# Editing a minibinder against a bacterial prolyl isomerase

An arginine stood out at this site, a charged side chain on a strand beside methionine and phenylalanine residues. It belonged to the target, a bacterial peptidyl-prolyl cis-trans isomerase. All structures and binding changes here were computed, and none was measured.

Target sequence: MPIRVEMKTSRGAILIDLDDQKAPVSTANFLSYVDAGHYDGTIFHRVIETFMIQGGGFTNEMSQKKASKPIVNEWTNGLKNTRGTLAMARLGGDPDSATCQFFINVVDNGFLDRPQPDGAAYAVFGKVVEGMDVVDAIRAVPTGNKSGHQNVPLDPVEIKSVRRVEG

Starting binder, 63 residues: VTRKELEKMKFLVEYIDAKGNLKAKKLSYDLVVVLVWQEIEILSIKDEKGRSYPKKSFKGFDQ

Modelled complex:
Amino acid sequence: MPIRVEMKTSRGAILIDLDDQKAPVSTANFLSYVDAGHYDGTIFHRVIETFMIQGGGFTNEMSQKKASKPIVNEWTNGLKNTRGTLAMARLGGDPDSATCQFFINVVDNGFLDRPQPDGAAYAVFGKVVEGMDVVDAIRAVPTGNKSGHQNVPLDPVEIKSVRRVEG
Amino acid sequence: VTRKELEKMKFLVEYIDAKGNLKAKKLSYDLVVVLVWQEIEILSIKDEKGRSYPKKSFKGFDQ
Repeated sequence: MPIRVEMKTSRGAILIDLDDQKAPVSTANFLSYVDAGHYDGTIFHRVIETFMIQGGGFTNEMSQKKASKPIVNEWTNGLKNTRGTLAMARLGGDPDSATCQFFINVVDNGFLDRPQPDGAAYAVFGKVVEGMDVVDAIRAVPTGNKSGHQNVPLDPVEIKSVRRVEG
Repeated sequence: VTRKELEKMKFLVEYIDAKGNLKAKKLSYDLVVVLVWQEIEILSIKDEKGRSYPKKSFKGFDQ
């Protein structure tokens, strides 16, 4: 049975299943941030309506939260970047640079499954199982430039908490 | 130049990656969009005819 978390946002709750069998490193990493309360008070700081929503690294003040060591990129795990899946964000040119930031695909993004110019793709590690209507509300918020970042929601979309679901 | 036309083209892109390495690669539209999304320091984007394009031509997928 996959590990399930509930992400409570200012726009509603999202239930996510994590694939600890196909993405064990990414799942354990994400859960370490969940269990530490790292995501509480972070935002979806990068929203592109036709592509993905990204969060988990910045506060509403656009301060980057401290993260732990980066993890290996599990891009060969067979999970695809389809609508509703979660994948690890990372730096271009550094495939093994993912830490706390993740994104949710709001459409099928098959081009992210191919090696990028740095030789690796994006590693999927989970999927939304309930609350895609919340994700769709988030993807549609007005965005602009803030503090040198592009595509930032004008009204912040806060991640209030991420917690394991017991059961 | 329309987004559909851009999607059929290849671009010579010069950029500095997150490790500080200077790269020059011939990339499809979608891969240039990824570089822009990755916030890579792009130095130039040129088509096969040598025309230069701004990063804003590659900020997202069509709508």

At the outset, the binder's Glu39 formed a salt bridge with that arginine, Arg46. Binder Trp37 hydrogen-bonded to it through the backbone and lay against target Phe51, Met52, Phe103 and Tyr122. Other contacts reached target Phe111 and the loops around Gly92 and Pro117. Each round edited the incumbent, the best design so far.

## Round 1

Together, p.Lys25Val, p.Trp37Ile and p.Asp62His were predicted to impair binding severely, leaving no reliable pose. Lys25, on the second strand, had hydrogen-bonded to target Pro117's backbone, while loop residue Asp62 only grazed target Thr50. Isoleucine probably could not fill the space of Trp37, on the second helix, but the edits were not separated.

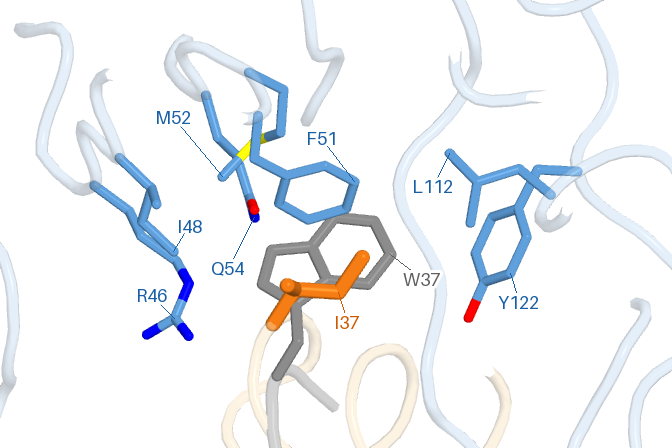
The p.Trp37Ile edit near target Arg46, Phe51, Met52 and Tyr122, with the old side chain gray, the new one orange and target residues blue. Only one of the repeated predictions is pictured each time, with dashes for its possible hydrogen bonds; only those that persist from model to model count as bonds in the text.

## Round 2

The pair p.Asp30Tyr and p.Phe61Tyr was predicted to improve binding and became the incumbent. Position 30, on the second helix, still met target Phe111, plausibly a better partner for a ring than for a carboxylate. Loop residue 61 kept target Phe51 and traded Thr50 and Phe111 for Ile48, while binder Trp37 gained target Leu112. Neither edit could be credited alone.

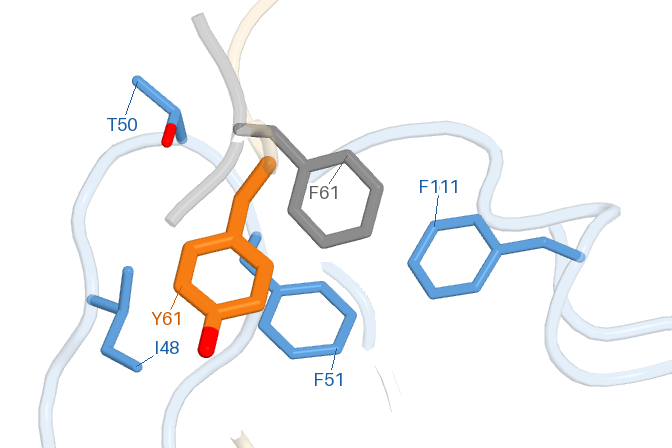
The p.Phe61Tyr edit with target Ile48, Thr50, Phe51 and Phe111.

## Round 3

For p.Tyr15Leu with p.Asp17Asn, the predicted effect was strongly negative, and the binder could not be placed reliably. On the first strand, Tyr15 had brushed target Pro117 and Asp17 had rested against target Gly93. Such modest contacts did not explain the loss; the tyrosine may have supported the binder's fold.

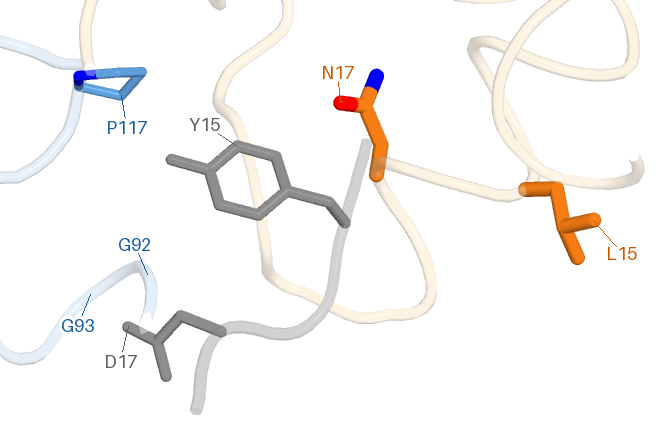
The p.Tyr15Leu and p.Asp17Asn edits, laid onto the earlier pose, with target Gly92, Gly93 and Pro117.

## Round 4

Alone, p.Tyr30Phe was predicted to impair binding. Both rings reached target Phe111 from the second helix, so the contacts gave no reason. The hydroxyl seemed to matter, perhaps by suiting a partly exposed position, and Tyr30 stayed.

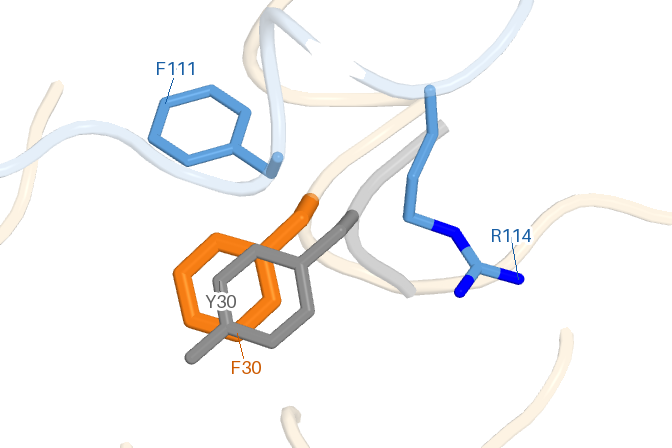
The p.Tyr30Phe edit beside target Phe111 and Arg114.

## Round 5

Combining p.Tyr30Asp, p.Trp37Phe and p.Glu39Lys was predicted to impair binding greatly, and no dependable complex emerged. The edits removed the ring facing target Phe111, shrank the tryptophan and reversed the charge of the loop residue paired with target Arg46. Since the starting design had docked with Asp30, the latter two were the likelier causes.

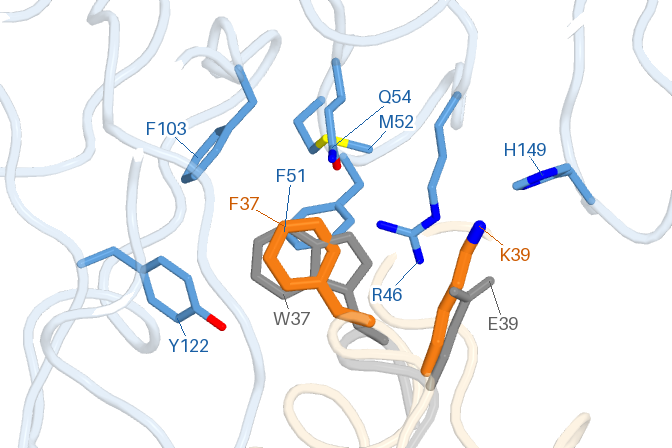
The p.Trp37Phe and p.Glu39Lys edits with target Arg46, Phe51, Met52, Phe103 and Tyr122.

## Round 6

The predicted effect of p.Lys25Val with p.Gln38Glu was sharply negative. Valine lost the hydrogen bond to target Pro117. Glu38, on the second helix, kept the glutamine's contact with target Gly92 and hydrogen bond to Tyr122, but may have been disfavored near target Asp118. Although binder Val34 gained Tyr122, binder Ala18, Lys19 and Leu35 lost links to target Gly92, Asp94 and Pro117, respectively.

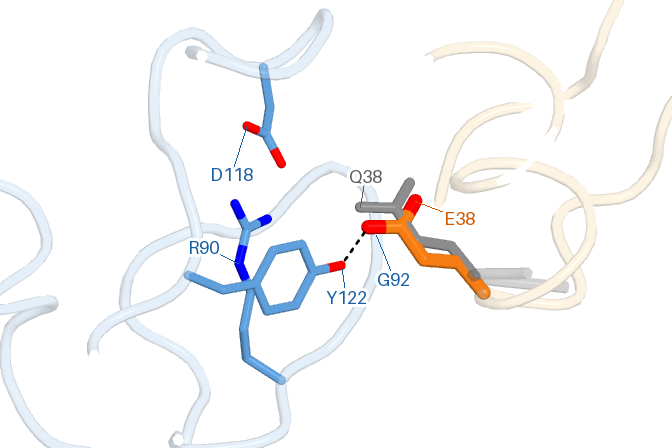
The p.Gln38Glu edit among target Arg90, Gly92, Asp118 and Tyr122.

## Round 7

By itself, p.Trp37Gln was predicted to impair binding drastically, with no credible pose remaining. This isolated the tryptophan, whose broad indole had lain among the target's aromatic and aliphatic side chains. A need for that much nonpolar surface would also fit the earlier isoleucine and phenylalanine variants.

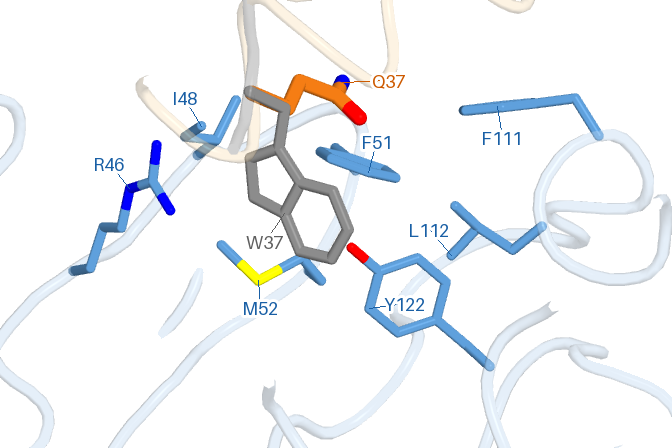
The p.Trp37Gln edit, laid onto the earlier pose, with target Arg46, Phe51, Met52, Leu112 and Tyr122.

## Round 8

With p.Leu35Ala, the predicted effect was strongly negative and docking became uncertain. Leu35 had extended from the second helix to target Pro117. A methyl group was presumably too short to cover the proline ring, and may also have loosened the binder's own packing.

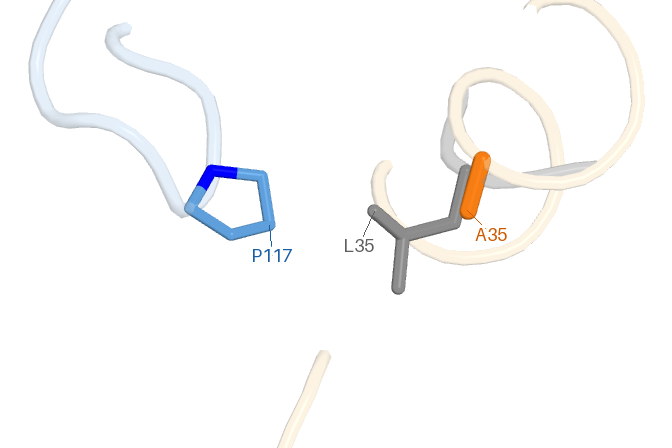
The p.Leu35Ala edit opposite target Pro117.

## Round 9

The edit p.Leu31Gln was predicted to improve binding and was carried forward. On the second helix, leucine had touched target Gln116 and Pro117, whereas glutamine retained only Pro117. The contacts did not account for the gain, though an amide may have suited this loop's polar edge.

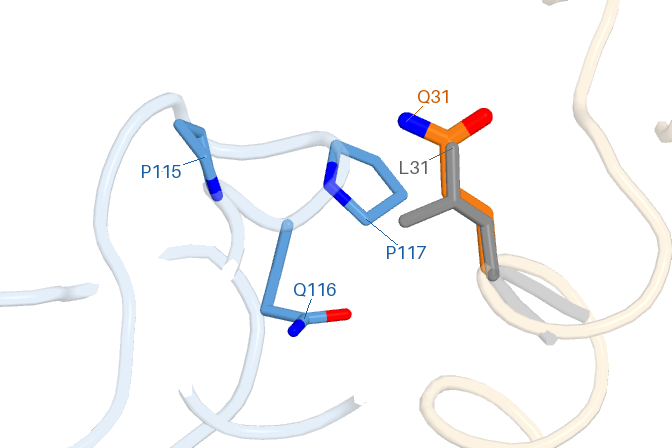
The p.Leu31Gln edit beside target Pro115, Gln116 and Pro117.

## Round 10

For p.Leu12Asn, p.Asp17Leu and p.Asp62Leu together, the predicted effect was positive, and all three entered the incumbent. On the first strand, position 12 stayed clear of the target and position 17 kept target Gly93. Where Asp62 had skimmed target Ile48 and Thr50, leucine settled against Ile48 and Phe51. That hydrophobic match was a plausible but untested source of the gain, which came despite binder Ala18 and Lys19 losing their hold on target Leu91, Gly92 and Asp94.

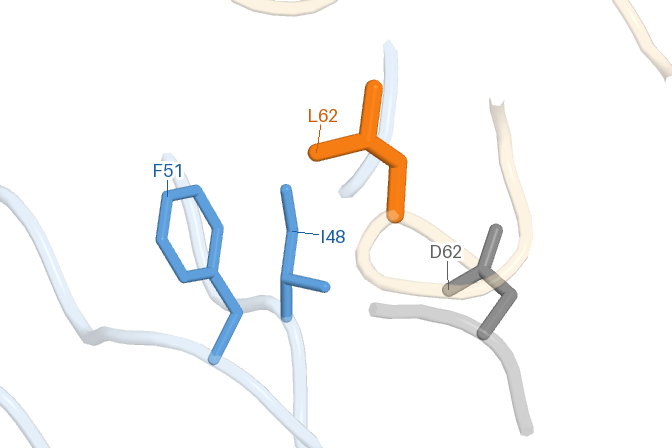
The p.Asp62Leu edit, with the old binder laid onto the new pose, beside target Ile48 and Phe51.

## Round 11

Introducing p.Gln31Tyr and p.Ile40Tyr was predicted to impair binding heavily, and no trustworthy pose was found. Gln31 had by then only skirted target Pro115 and Gln116, while loop residue Ile40 lay against target Gly92. Either bulky ring could have crowded its target loop.

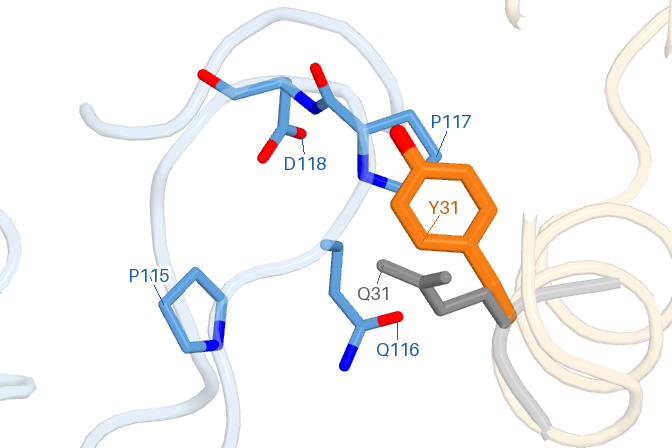
The p.Gln31Tyr edit, laid onto the earlier pose, with target Pro115, Gln116, Pro117 and Asp118.

## Round 12

The edits p.Tyr61Lys and p.Gln63Glu had a large negative predicted effect. In the incumbent's terminal loop, Tyr61 had touched target Phe111 and hydrogen-bonded through its backbone to Thr50; lysine merely brushed Thr50. Residue 63 moved from the fringe of target Ile48 and Thr50 to Val107. Binder Lys25 and Gln31 regained target Pro117, but Leu17, Glu39 and Leu62 lost packing against target Gly93, Arg46 and Ile48, respectively. Losing the ring may have unseated the tail.

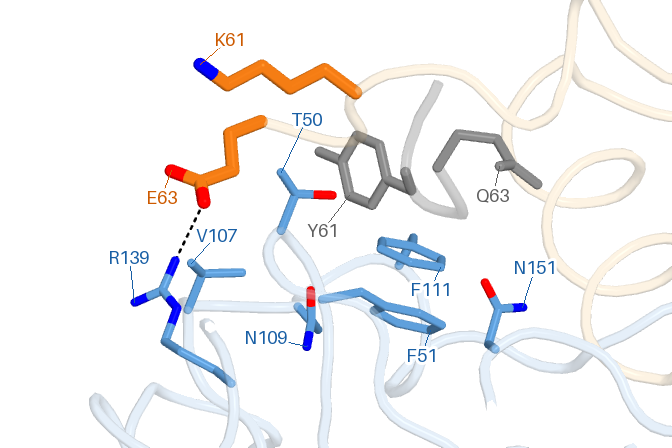
The p.Tyr61Lys and p.Gln63Glu edits with target Thr50, Phe51, Val107 and Phe111.

## Round 13

The predicted effect of p.Ser57Leu was essentially neutral, and the incumbent stood. Neither side chain at this loop position engaged the target consistently. Binder Lys25 and Gln31 picked up target Pro117 without evident benefit.

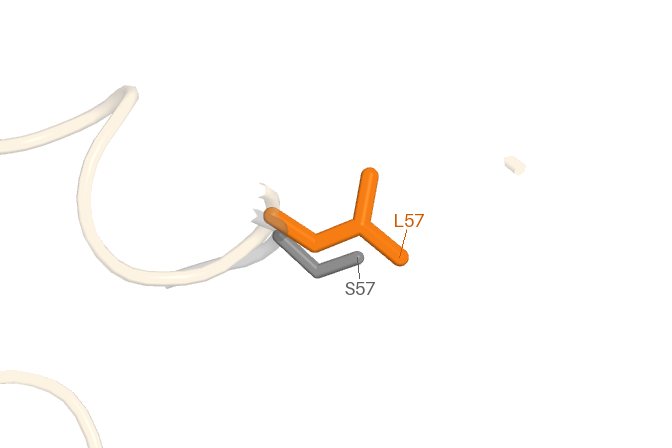
The p.Ser57Leu edit, with no target residue close enough to draw.

## Round 14

Predicted binding was about unchanged by p.Lys55Leu, which was not kept. This loop residue also lay away from the target, so added hydrophobicity presumably had nothing to act on. The same Pro117 contacts reappeared.

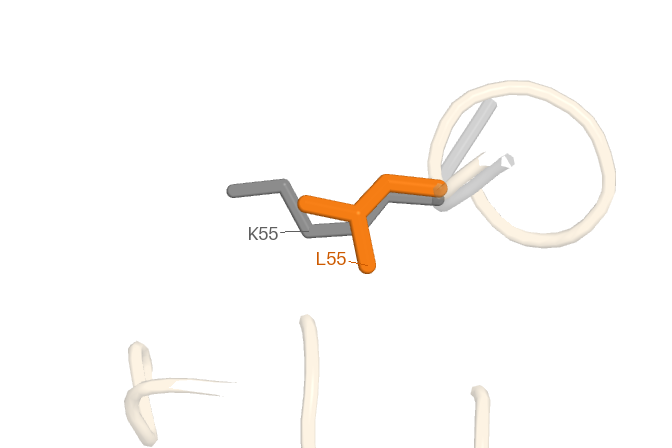
The p.Lys55Leu edit, with no target residue within drawing range.

## Round 15

The substitution p.Val32Ile was predicted to impair binding markedly. Neither residue made lasting contact with the target, yet the pose shifted, and binder Glu39 and Leu62 lost packing against target Arg46 and Ile48. The extra carbon may have disturbed how the second helix sat within the binder.

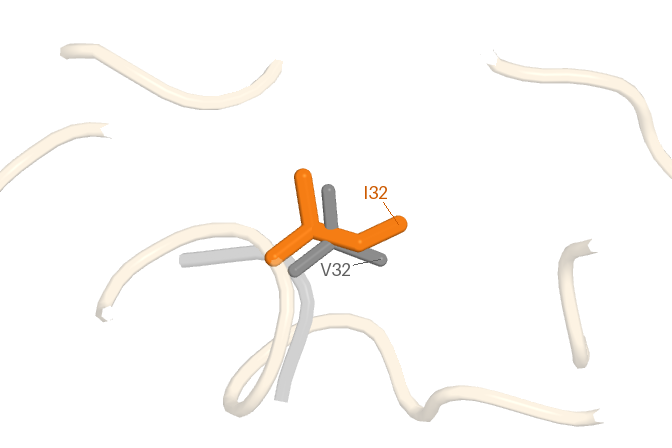
The p.Val32Ile edit, with no target residue near enough to show.

## Round 16

Pairing p.Leu27Tyr with p.Leu35Ala gave a strongly negative predicted effect and no settled pose. Leu27, on the second strand, had shared target Pro117 with Leu35. Because Ala35 alone had done comparable damage, the result showed only that tyrosine did not compensate.

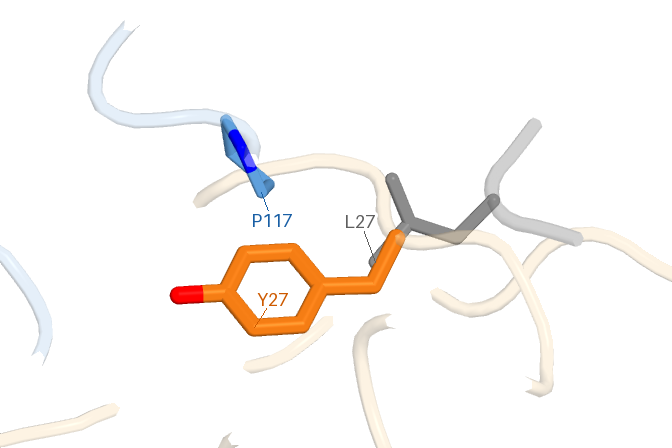
The p.Leu27Tyr edit next to target Pro117.

## Round 17

Together, p.Tyr30Arg and p.Leu35Gln were predicted to impair binding severely, leaving the binder's placement unresolved. These helix positions had covered target Phe111 and Pro117. Charged and polar replacements probably matched those nonpolar rings poorly, though their shares of the loss were unknown.

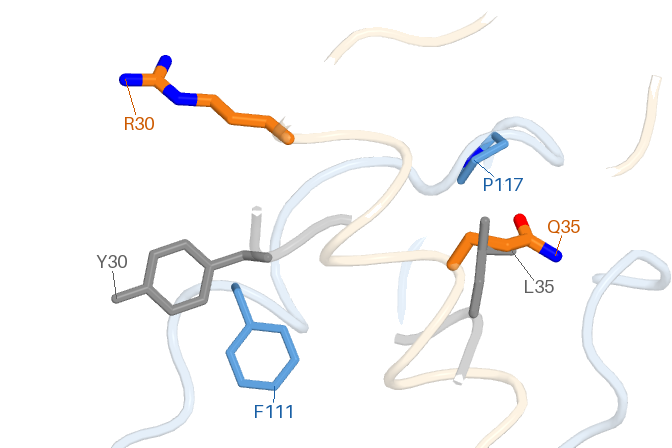
The p.Tyr30Arg and p.Leu35Gln edits with target Phe111 and Pro117.

## The final design

The best design came from round 10 and carried p.Leu12Asn, p.Asp17Leu, p.Asp30Tyr, p.Leu31Gln, p.Phe61Tyr and p.Asp62Leu. It was predicted to bind far better than the start, with a confidently modelled interface.

Final sequence: VTRKELEKMKFNVEYILAKGNLKAKKLSYYQVVVLVWQEIEILSIKDEKGRSYPKKSFKGYLQ

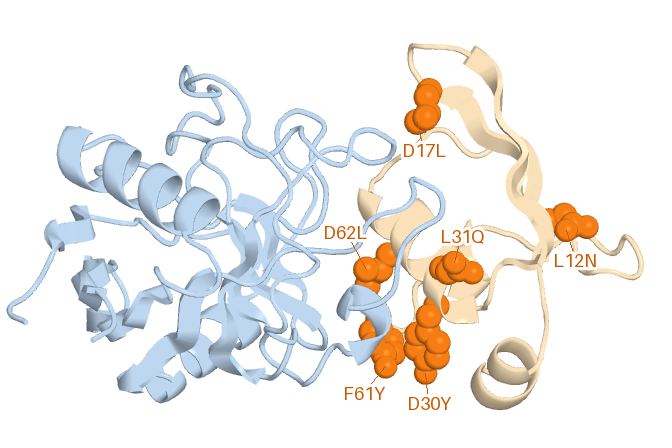
The final complex, target pale blue and binder pale orange, with side chains that differ from the start as orange spheres.

## What this target wants

The predictions favored a tryptophan at binder position 37, set against target Arg46, Phe51, Met52, Phe103, Leu112 and Tyr122, and a leucine at 35 over target Pro117. Single edits also supported tyrosine over phenylalanine at 30, facing target Phe111, and glutamine over leucine at 31.

Evidence from combined edits was less direct. It favored an acid at 39 for target Arg46, a neutral amide at 38 for Tyr122, an aromatic at 61 near Phe111 and a leucine at 62 for Ile48 and Phe51. Aliphatic side chains at 17, 27, 34 and 40 completed the modelled interface.

The predictions argued against shrinking Trp37 or Leu35 or making them polar, and against enlarging Val32 despite its lack of target contact. More tentatively, they disfavored new charges at 38 and 61, a positive charge at 39, and bulky rings at 31 and 40. Leucine at 55 or 57 brought no predicted gain.